# A nanobody at the surface of an aldolase

The starting design is a nanobody that sits with all three of its complementarity-determining regions (CDRs) against an aldolase from Gammaproteobacteria.

Target sequence: MLFHLALYRNNPRCKAVVHLHSTWSTALSCLQGLDSSNVIRPFTPYVVMRMGNVPLVPYYRPGDKRIAQDLAELAADNQAFLLANHGPVVCGESLQEAANNMEELEETAKLIFILR

Starting nanobody: QVQLQESGGGLVQAGGSLRLSCTTSGFTYDYALVSWFRQAPGEEREFVGEIITDDGDTRYADSVKGRFTISRDNAKNTFYLQMNSLKTEDTAVYYCARVDDGDVVYVPGEYFGPWGQGTQVTVSS

Structure prediction before any mutation:
């Protein structure tokens, strides 16, 4: 199953999925010692309200069914995900919302590096 | 690179049938979604239907439901759009599109390119 479809099928608020290799988020996905339940700090209440936690998900290889299985289990409770050593995946109720959430995740990831 | 080529279009009388093909080269079929779209002159491109390659589930626009059927031939890397009971309003250029794990955006019933040349279907009264 496509991991895009795993998110769409298992989260009723997910009407669009965006996946990028954006610089700061991808760099964050490559760090050791991350909290796998949430890789970000909520620098503003808005980030918490829109994305909540951002879990770290193993990324075995393209097309590996375990990626979709892991995302399906997390989909109902989460709107954004970080694929380890790969990059972010974000849901939205529209394409514009998903794009906005991706931008916010990227800025949050950048701040994590700046403030560490 | 994945390349999709549409073929099988032509001129057909209303009430007739036509089968379009979507042929893929360099394509892996493990986890993909293949969709058909069409664009009539002066109209926006519209969703026709899709097939999910891993379980074969299909979905269709209301305007074609019951008349059009999407199928695949894995041995030939080919997807088909079987069009029955054709109407003049089915006249359009038909396109196929593929979404897989490498795609940046997924929105059900939409595709943002790149587009192929398409294949012209003309239904005469």
């Amino acid at each position: 199953m496509l991991f895009h479809l795993a998110l769409y099928r298992n989260n009723p608020r997910c009407k669009a999925v965006v996946h990028l290799h954006s610089t700061w988020s991808t760099a964050l996905s490559c760090l050791q010692g991350l909290d796998s339940s949430n890789v970000i700090r909520p620098f503003t209440p808005y980030v918490v309200m829109r994305m909540g936690n951002v879990p770290l998900v193993p990324y075995y290889r393209p097309g590996d069914k375990r990626i979709a299985q892991d995302l399906a289990e997390l989909a109902a409770d989460n709107q954004a995900f970080l694929l380890a050593n790969h990059g972010p995946v974000v849901c939205g109720e529209s394409l514009q919302e998903a794009a906005n959430n991706m931008e916010e995740l990227e800025e949050t990831a950048k701040l994590i590096f700046i403030l560490r | 690179q994945v390349q999709l080529q549409e073929s099988g279009g032509g001129l057909v009388q209303a009430g007739g049938s036509l089968r379009l093909s979507c042929t893929t080269s360099g394509f892996t079929y493990d986890y993909a979604l293949v969709s058909w779209f069409r664009q009539a002159p002066g109209e926006e491109r519209e969703f026709v239907g899709e097939i999910i390659t891993d379980d074969g589930d299909t979905r269709y626009a209301d305007s074609v439901k019951g008349r059009f059927t999407i199928s695949r031939d894995n041995a030939k890397n080919t997807f088909y759009l079987q069009m029955n009971s054709l109407k003049t309003e089915d006249t359009a250029v038909y396109y196929c599109a593929r979404v897989d794990d490498g795609d940046v955006v997924y929105v059900p019933g939409e595709y943002f390119g790149p587009w192929g040349q398409g294949t012209q279907v003309t239904v005469s009264s």

Numbering runs sequentially along each chain, without an antibody scheme. Every structure and outcome described here is computed, and none is measured.

CDR1 lies against target Met1, Gly63 and Lys65. CDR2 meets a helix near the start of the target chain, where binder Asp55 and Asp57 form salt bridges with target Arg9. CDR3 follows a target strand, making backbone hydrogen bonds with Val17 and His19, and also covers target Leu95.

## CDR3 along the strand and helices

The first replacement is Y106W. Binder Tyr106 rests against target His4, Leu5, Tyr8 and Val17 and pairs its backbone with Val17. For this variant, predicted affinity falls relative to the reference, the best design so far. No reliable pose emerges, but the larger indole may fit poorly between helix and strand.

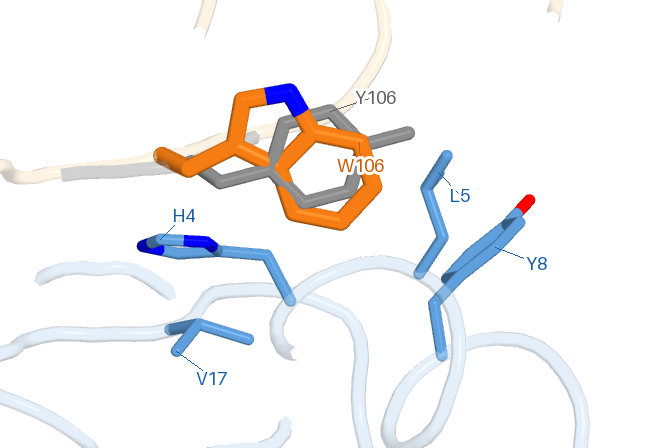
Y106W beside target His4, Leu5, Tyr8 and Val17, with the old side chain gray, the new one orange and target residues blue. Dashes in these pictures mark polar contacts in a single prediction; the text counts only contacts that most of the models share.

F112R exchanges the binder phenylalanine lying on target Leu95 for arginine. With it in place, predicted binding falls sharply. The arginine cannot be placed with confidence, and its charge is probably ill suited to a leucine surface.

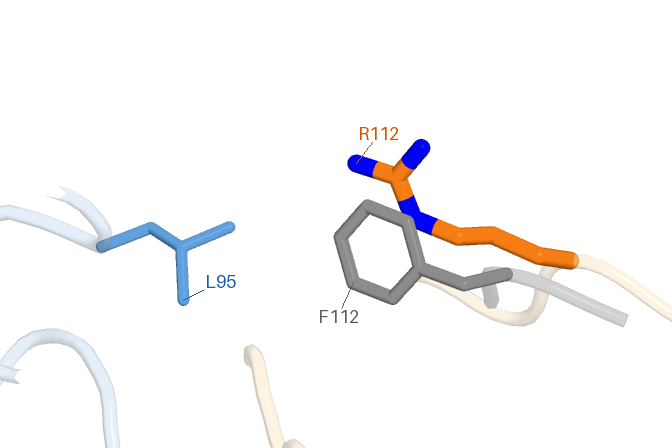
F112R with target Leu95.

The next variant combines Y31V and V104M. Binder Tyr31 touches target Met1, Gly63 and Lys65, while Val104 touches target Leu20 and pairs its backbone with His19. Bearing both replacements, the nanobody is predicted to bind about as strongly as the reference, which is retained. Val31 has no stable contact, and Met104 keeps only the backbone bond. Binder Ala32 gains target Leu2, but Asp101 loses its packing against target Phe3, as does Tyr106 against Val17. The ring at position 31 thus appears dispensable.

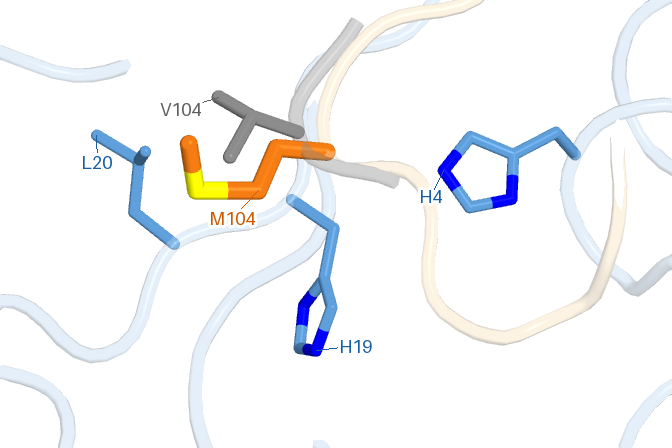
V104M with target His4, His19 and Leu20.

V105S alters another binder residue that touches target Leu95. The result is much poorer predicted binding. The pose is uncertain, but a small polar serine plausibly cannot provide the hydrophobic cover that valine gives.

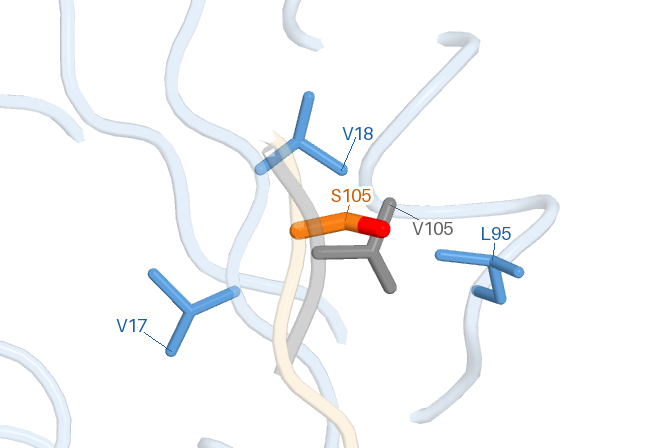
V105S with target Val17, Val18 and Leu95.

## The N-terminal segment and nearby surfaces

D101Y and V104I are made together. Binder Asp101 lies against target Leu2 and Phe3, and Val104 against His19 and Leu20. For this pair, binding is expected to drop steeply. No dependable pose results. Tyrosine may crowd the start of the target helix, although the isoleucine could also contribute.

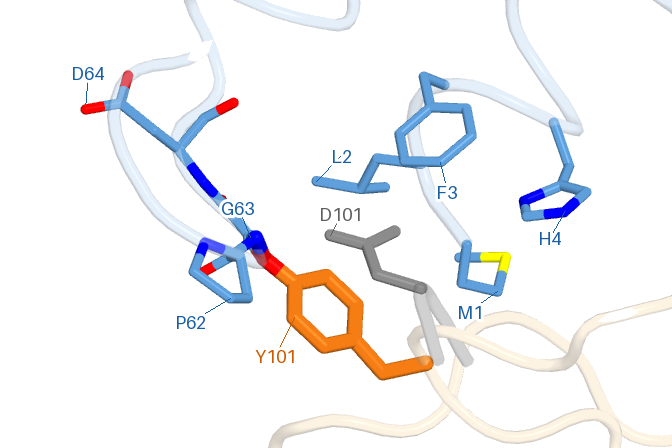
D101Y near target Met1 to His4 and Pro62 to Asp64.

D54M replaces a binder aspartate hydrogen-bonded to the backbone of target Met1, and the accompanying V104H changes the side chain on target Leu20. Predicted affinity falls far below that of the reference. Neither new residue is reliably positioned, and their effects cannot be separated.

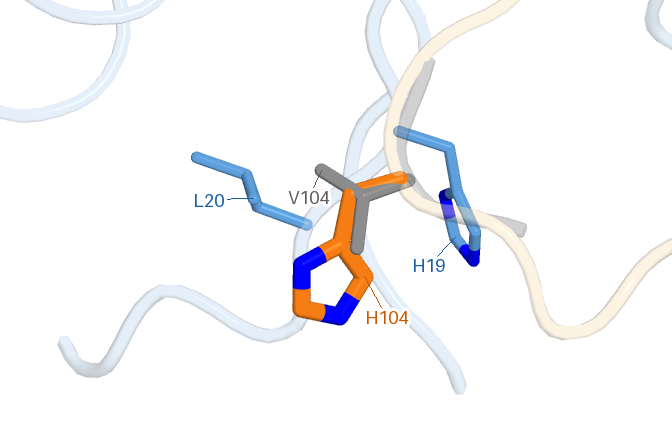
V104H with target His19 and Leu20.

I52R puts arginine where binder Ile52 rests on target Leu5. With this replacement, modelled binding weakens greatly. The new contacts are unresolved, but a positive charge would probably be unwelcome beside the target's nonpolar Leu5 and positive Arg9.

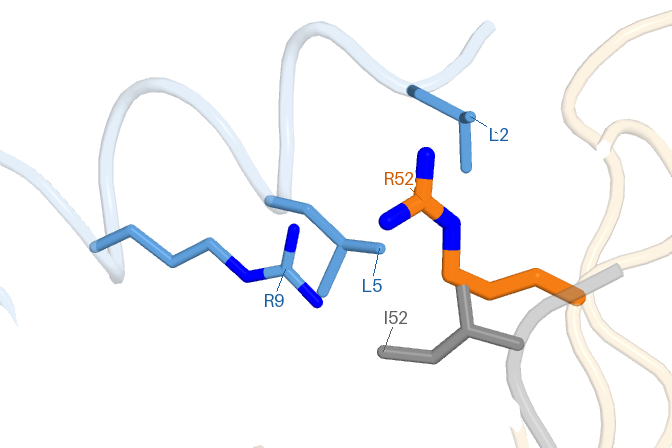
I52R with target Leu2, Leu5 and Arg9.

V99I and F112I change binder Val99, which only grazes target Leu2, and Phe112, which covers target Leu95. Carrying both, the nanobody is predicted to bind less strongly. It has no well-defined pose. Loss of the aromatic ring would be consistent with F112R, but this variant does not isolate it.

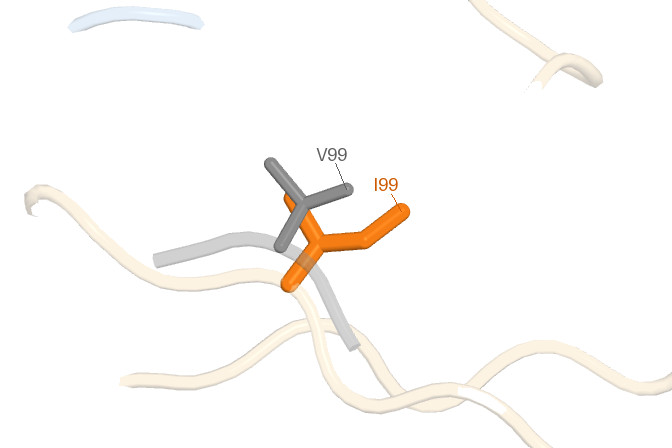
V99I, with no target residue close enough to be drawn.

Y31D and V104E introduce acids in place of the binder tyrosine on target Met1, Gly63 and Lys65 and the valine on target His19 and Leu20. The outcome is improved predicted binding, and this variant becomes the reference. Asp31 touches Met1 and hydrogen-bonds to its backbone, while binder Asp54 gives up its own bond there. Glu104 preserves the valine's contacts, and binder Tyr29 gains contact with target Gly63. Carboxylates may suit these loop surfaces, but neither replacement can be credited alone.

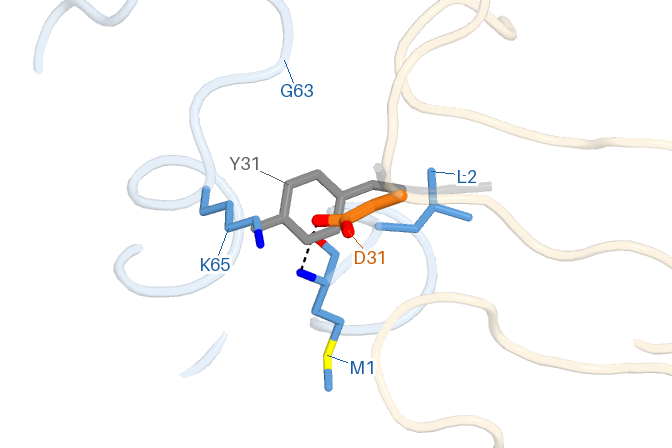
Y31D with target Met1, Leu2, Gly63 and Lys65.

On this background, I52Y enlarges the binder residue on target Leu5. Binding is expected to hold roughly level, and the reference keeps isoleucine. Tyr52 reaches target Met1, Leu2, Leu5 and Arg9 and hydrogen-bonds to the Leu2 backbone, while binder Asp54 loses contact with Met1. The site seems to tolerate uncharged bulk, though the extra contacts bring no clear benefit.

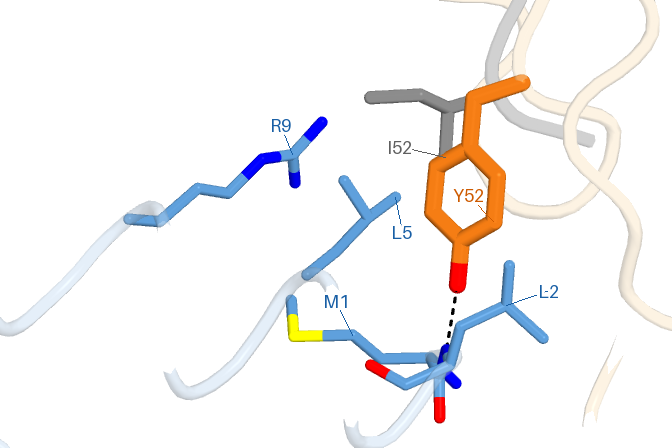
I52Y with target Met1, Leu2, Leu5 and Arg9.

## The length of CDR3 and the edge of CDR1

V99Y and F112M alter the binder valine that grazes target Leu2 and the phenylalanine on target Leu95. For this variant, computed affinity declines. Tyr99 touches and hydrogen-bonds to target His4, but Met112 scarcely reaches Leu95. Binder Tyr29 also loses target Gly63, and Asp54 loses a salt bridge to target Lys65. These losses may together outweigh the new bond.

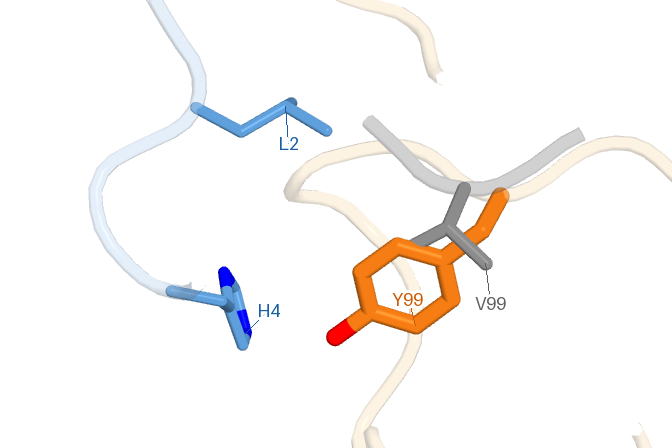
V99Y with target Leu2 and His4.

Y29R and Y106E remove two binder rings, one from target Pro62 and Gly63, the other from His4, Leu5, Tyr8 and Val17. With both in place, predicted binding falls steeply. No trustworthy pose is found. Charged side chains probably substitute poorly for aromatic packing, though either replacement could dominate.

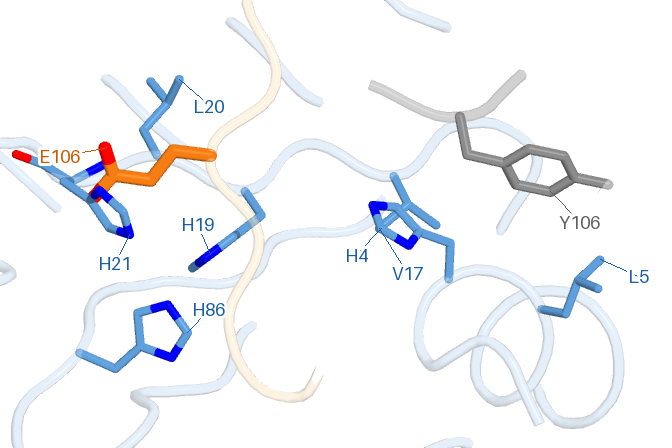
Y106E laid onto the reference pose, near target His4, Leu5, Val17 and His19.

I52V shortens the binder side chain on target Leu5, while D101L removes an aspartate that now touches target Phe3 and hydrogen-bonds to its backbone. Bearing the pair, the nanobody is predicted to bind far less strongly. Its placement is uncertain. Leucine cannot make the side-chain hydrogen bond, and reduced packing at position 52 may add to the cost.

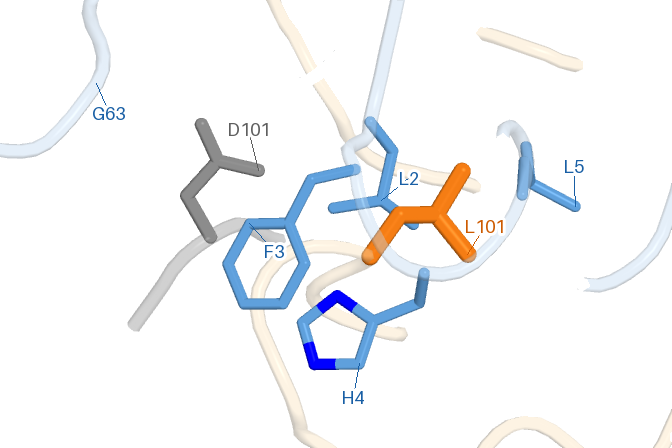
D101L laid onto the reference pose, near target Leu2, Phe3, His4, Leu5 and Gly63.

D101F replaces the same aspartate at target Phe3, and P108L replaces the binder proline on target Tyr8. The net effect is much poorer predicted binding, again without a reliable pose. All three variants lacking Asp101 fare badly, which suggests that a small acid suits the exposed backbone at the start of the helix. Each carries a second replacement, however, and here the loss of proline may loosen CDR3.

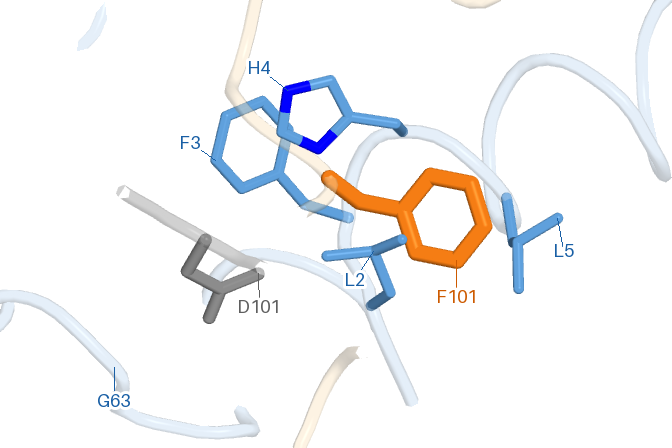
D101F laid onto the reference pose, near target Leu2, Phe3, His4, Leu5 and Gly63.

E104Y changes the binder glutamate that touches target Leu20 and pairs with His19. For this replacement, binding is expected to fall sharply. Tyr104 keeps the backbone bond but lies against target His4 and His19 instead of Leu20. Binder Asp54 regains its bond to target Met1, and Tyr29 loses target Gly63. Losing the charge or accommodating the ring may be responsible, but the contacts do not explain so large a drop.

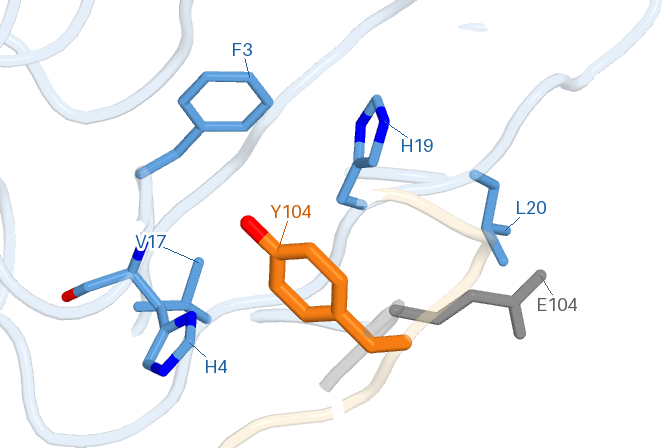
E104Y with target Phe3, His4, Val17, His19 and Leu20.

V99L lengthens the binder side chain that grazes target Leu2. For this variant, predicted affinity rises, and it becomes the reference. Leu99 still hardly meets Leu2, and binder Asp31 loses its packing against target Met1 while keeping the hydrogen bond. The contacts therefore do not account for the gain, although leucine might support CDR3 better from within.

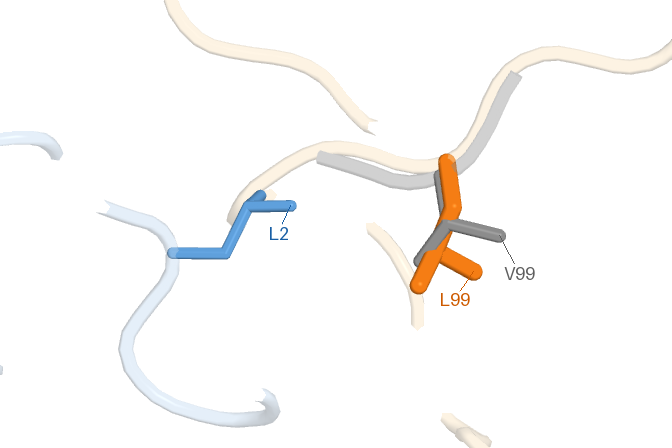
V99L with target Leu2.

## The interface as a whole

The best design carries Y31D, V99L and V104E. It is predicted to bind far better than the starting design, and its interface is modelled with moderate confidence.

Final nanobody: QVQLQESGGGLVQAGGSLRLSCTTSGFTYDDALVSWFRQAPGEEREFVGEIITDDGDTRYADSVKGRFTISRDNAKNTFYLQMNSLKTEDTAVYYCARLDDGDEVYVPGEYFGPWGQGTQVTVSS

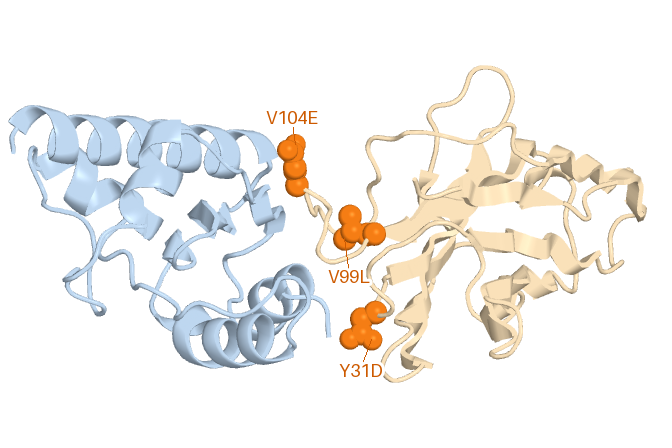
The final complex, with the target pale blue, the binder pale orange and the side chains changed by Y31D, V99L and V104E as orange spheres.

The predictions favor a binder whose CDR3 pairs with the target strand through the backbones of positions 104 and 106, with tyrosine at 106 also lying against the helix. Around target Leu95 they favor nonpolar cover, with Phe112 and Val107 in contact. Valine is also preferred to serine at 105, although its contact is not evident in the final model. Position 52 suits isoleucine or tyrosine against target Leu5, and position 99 suits leucine.

Acids surround this core: Asp31 and Asp101 bond to the target backbone, Asp54 pairs with target Lys65, and Glu104 lies by target Leu20. Asp55 and Asp57 hold target Arg9, though neither is varied.

The predictions argue against arginine at 52 or 112, tyrosine at 104, serine at 105 and tryptophan at 106. Less directly, they discourage bulky hydrophobic residues at 101 and loss of the ring at 112. Additional contacts alone do not reliably improve predicted binding to this target.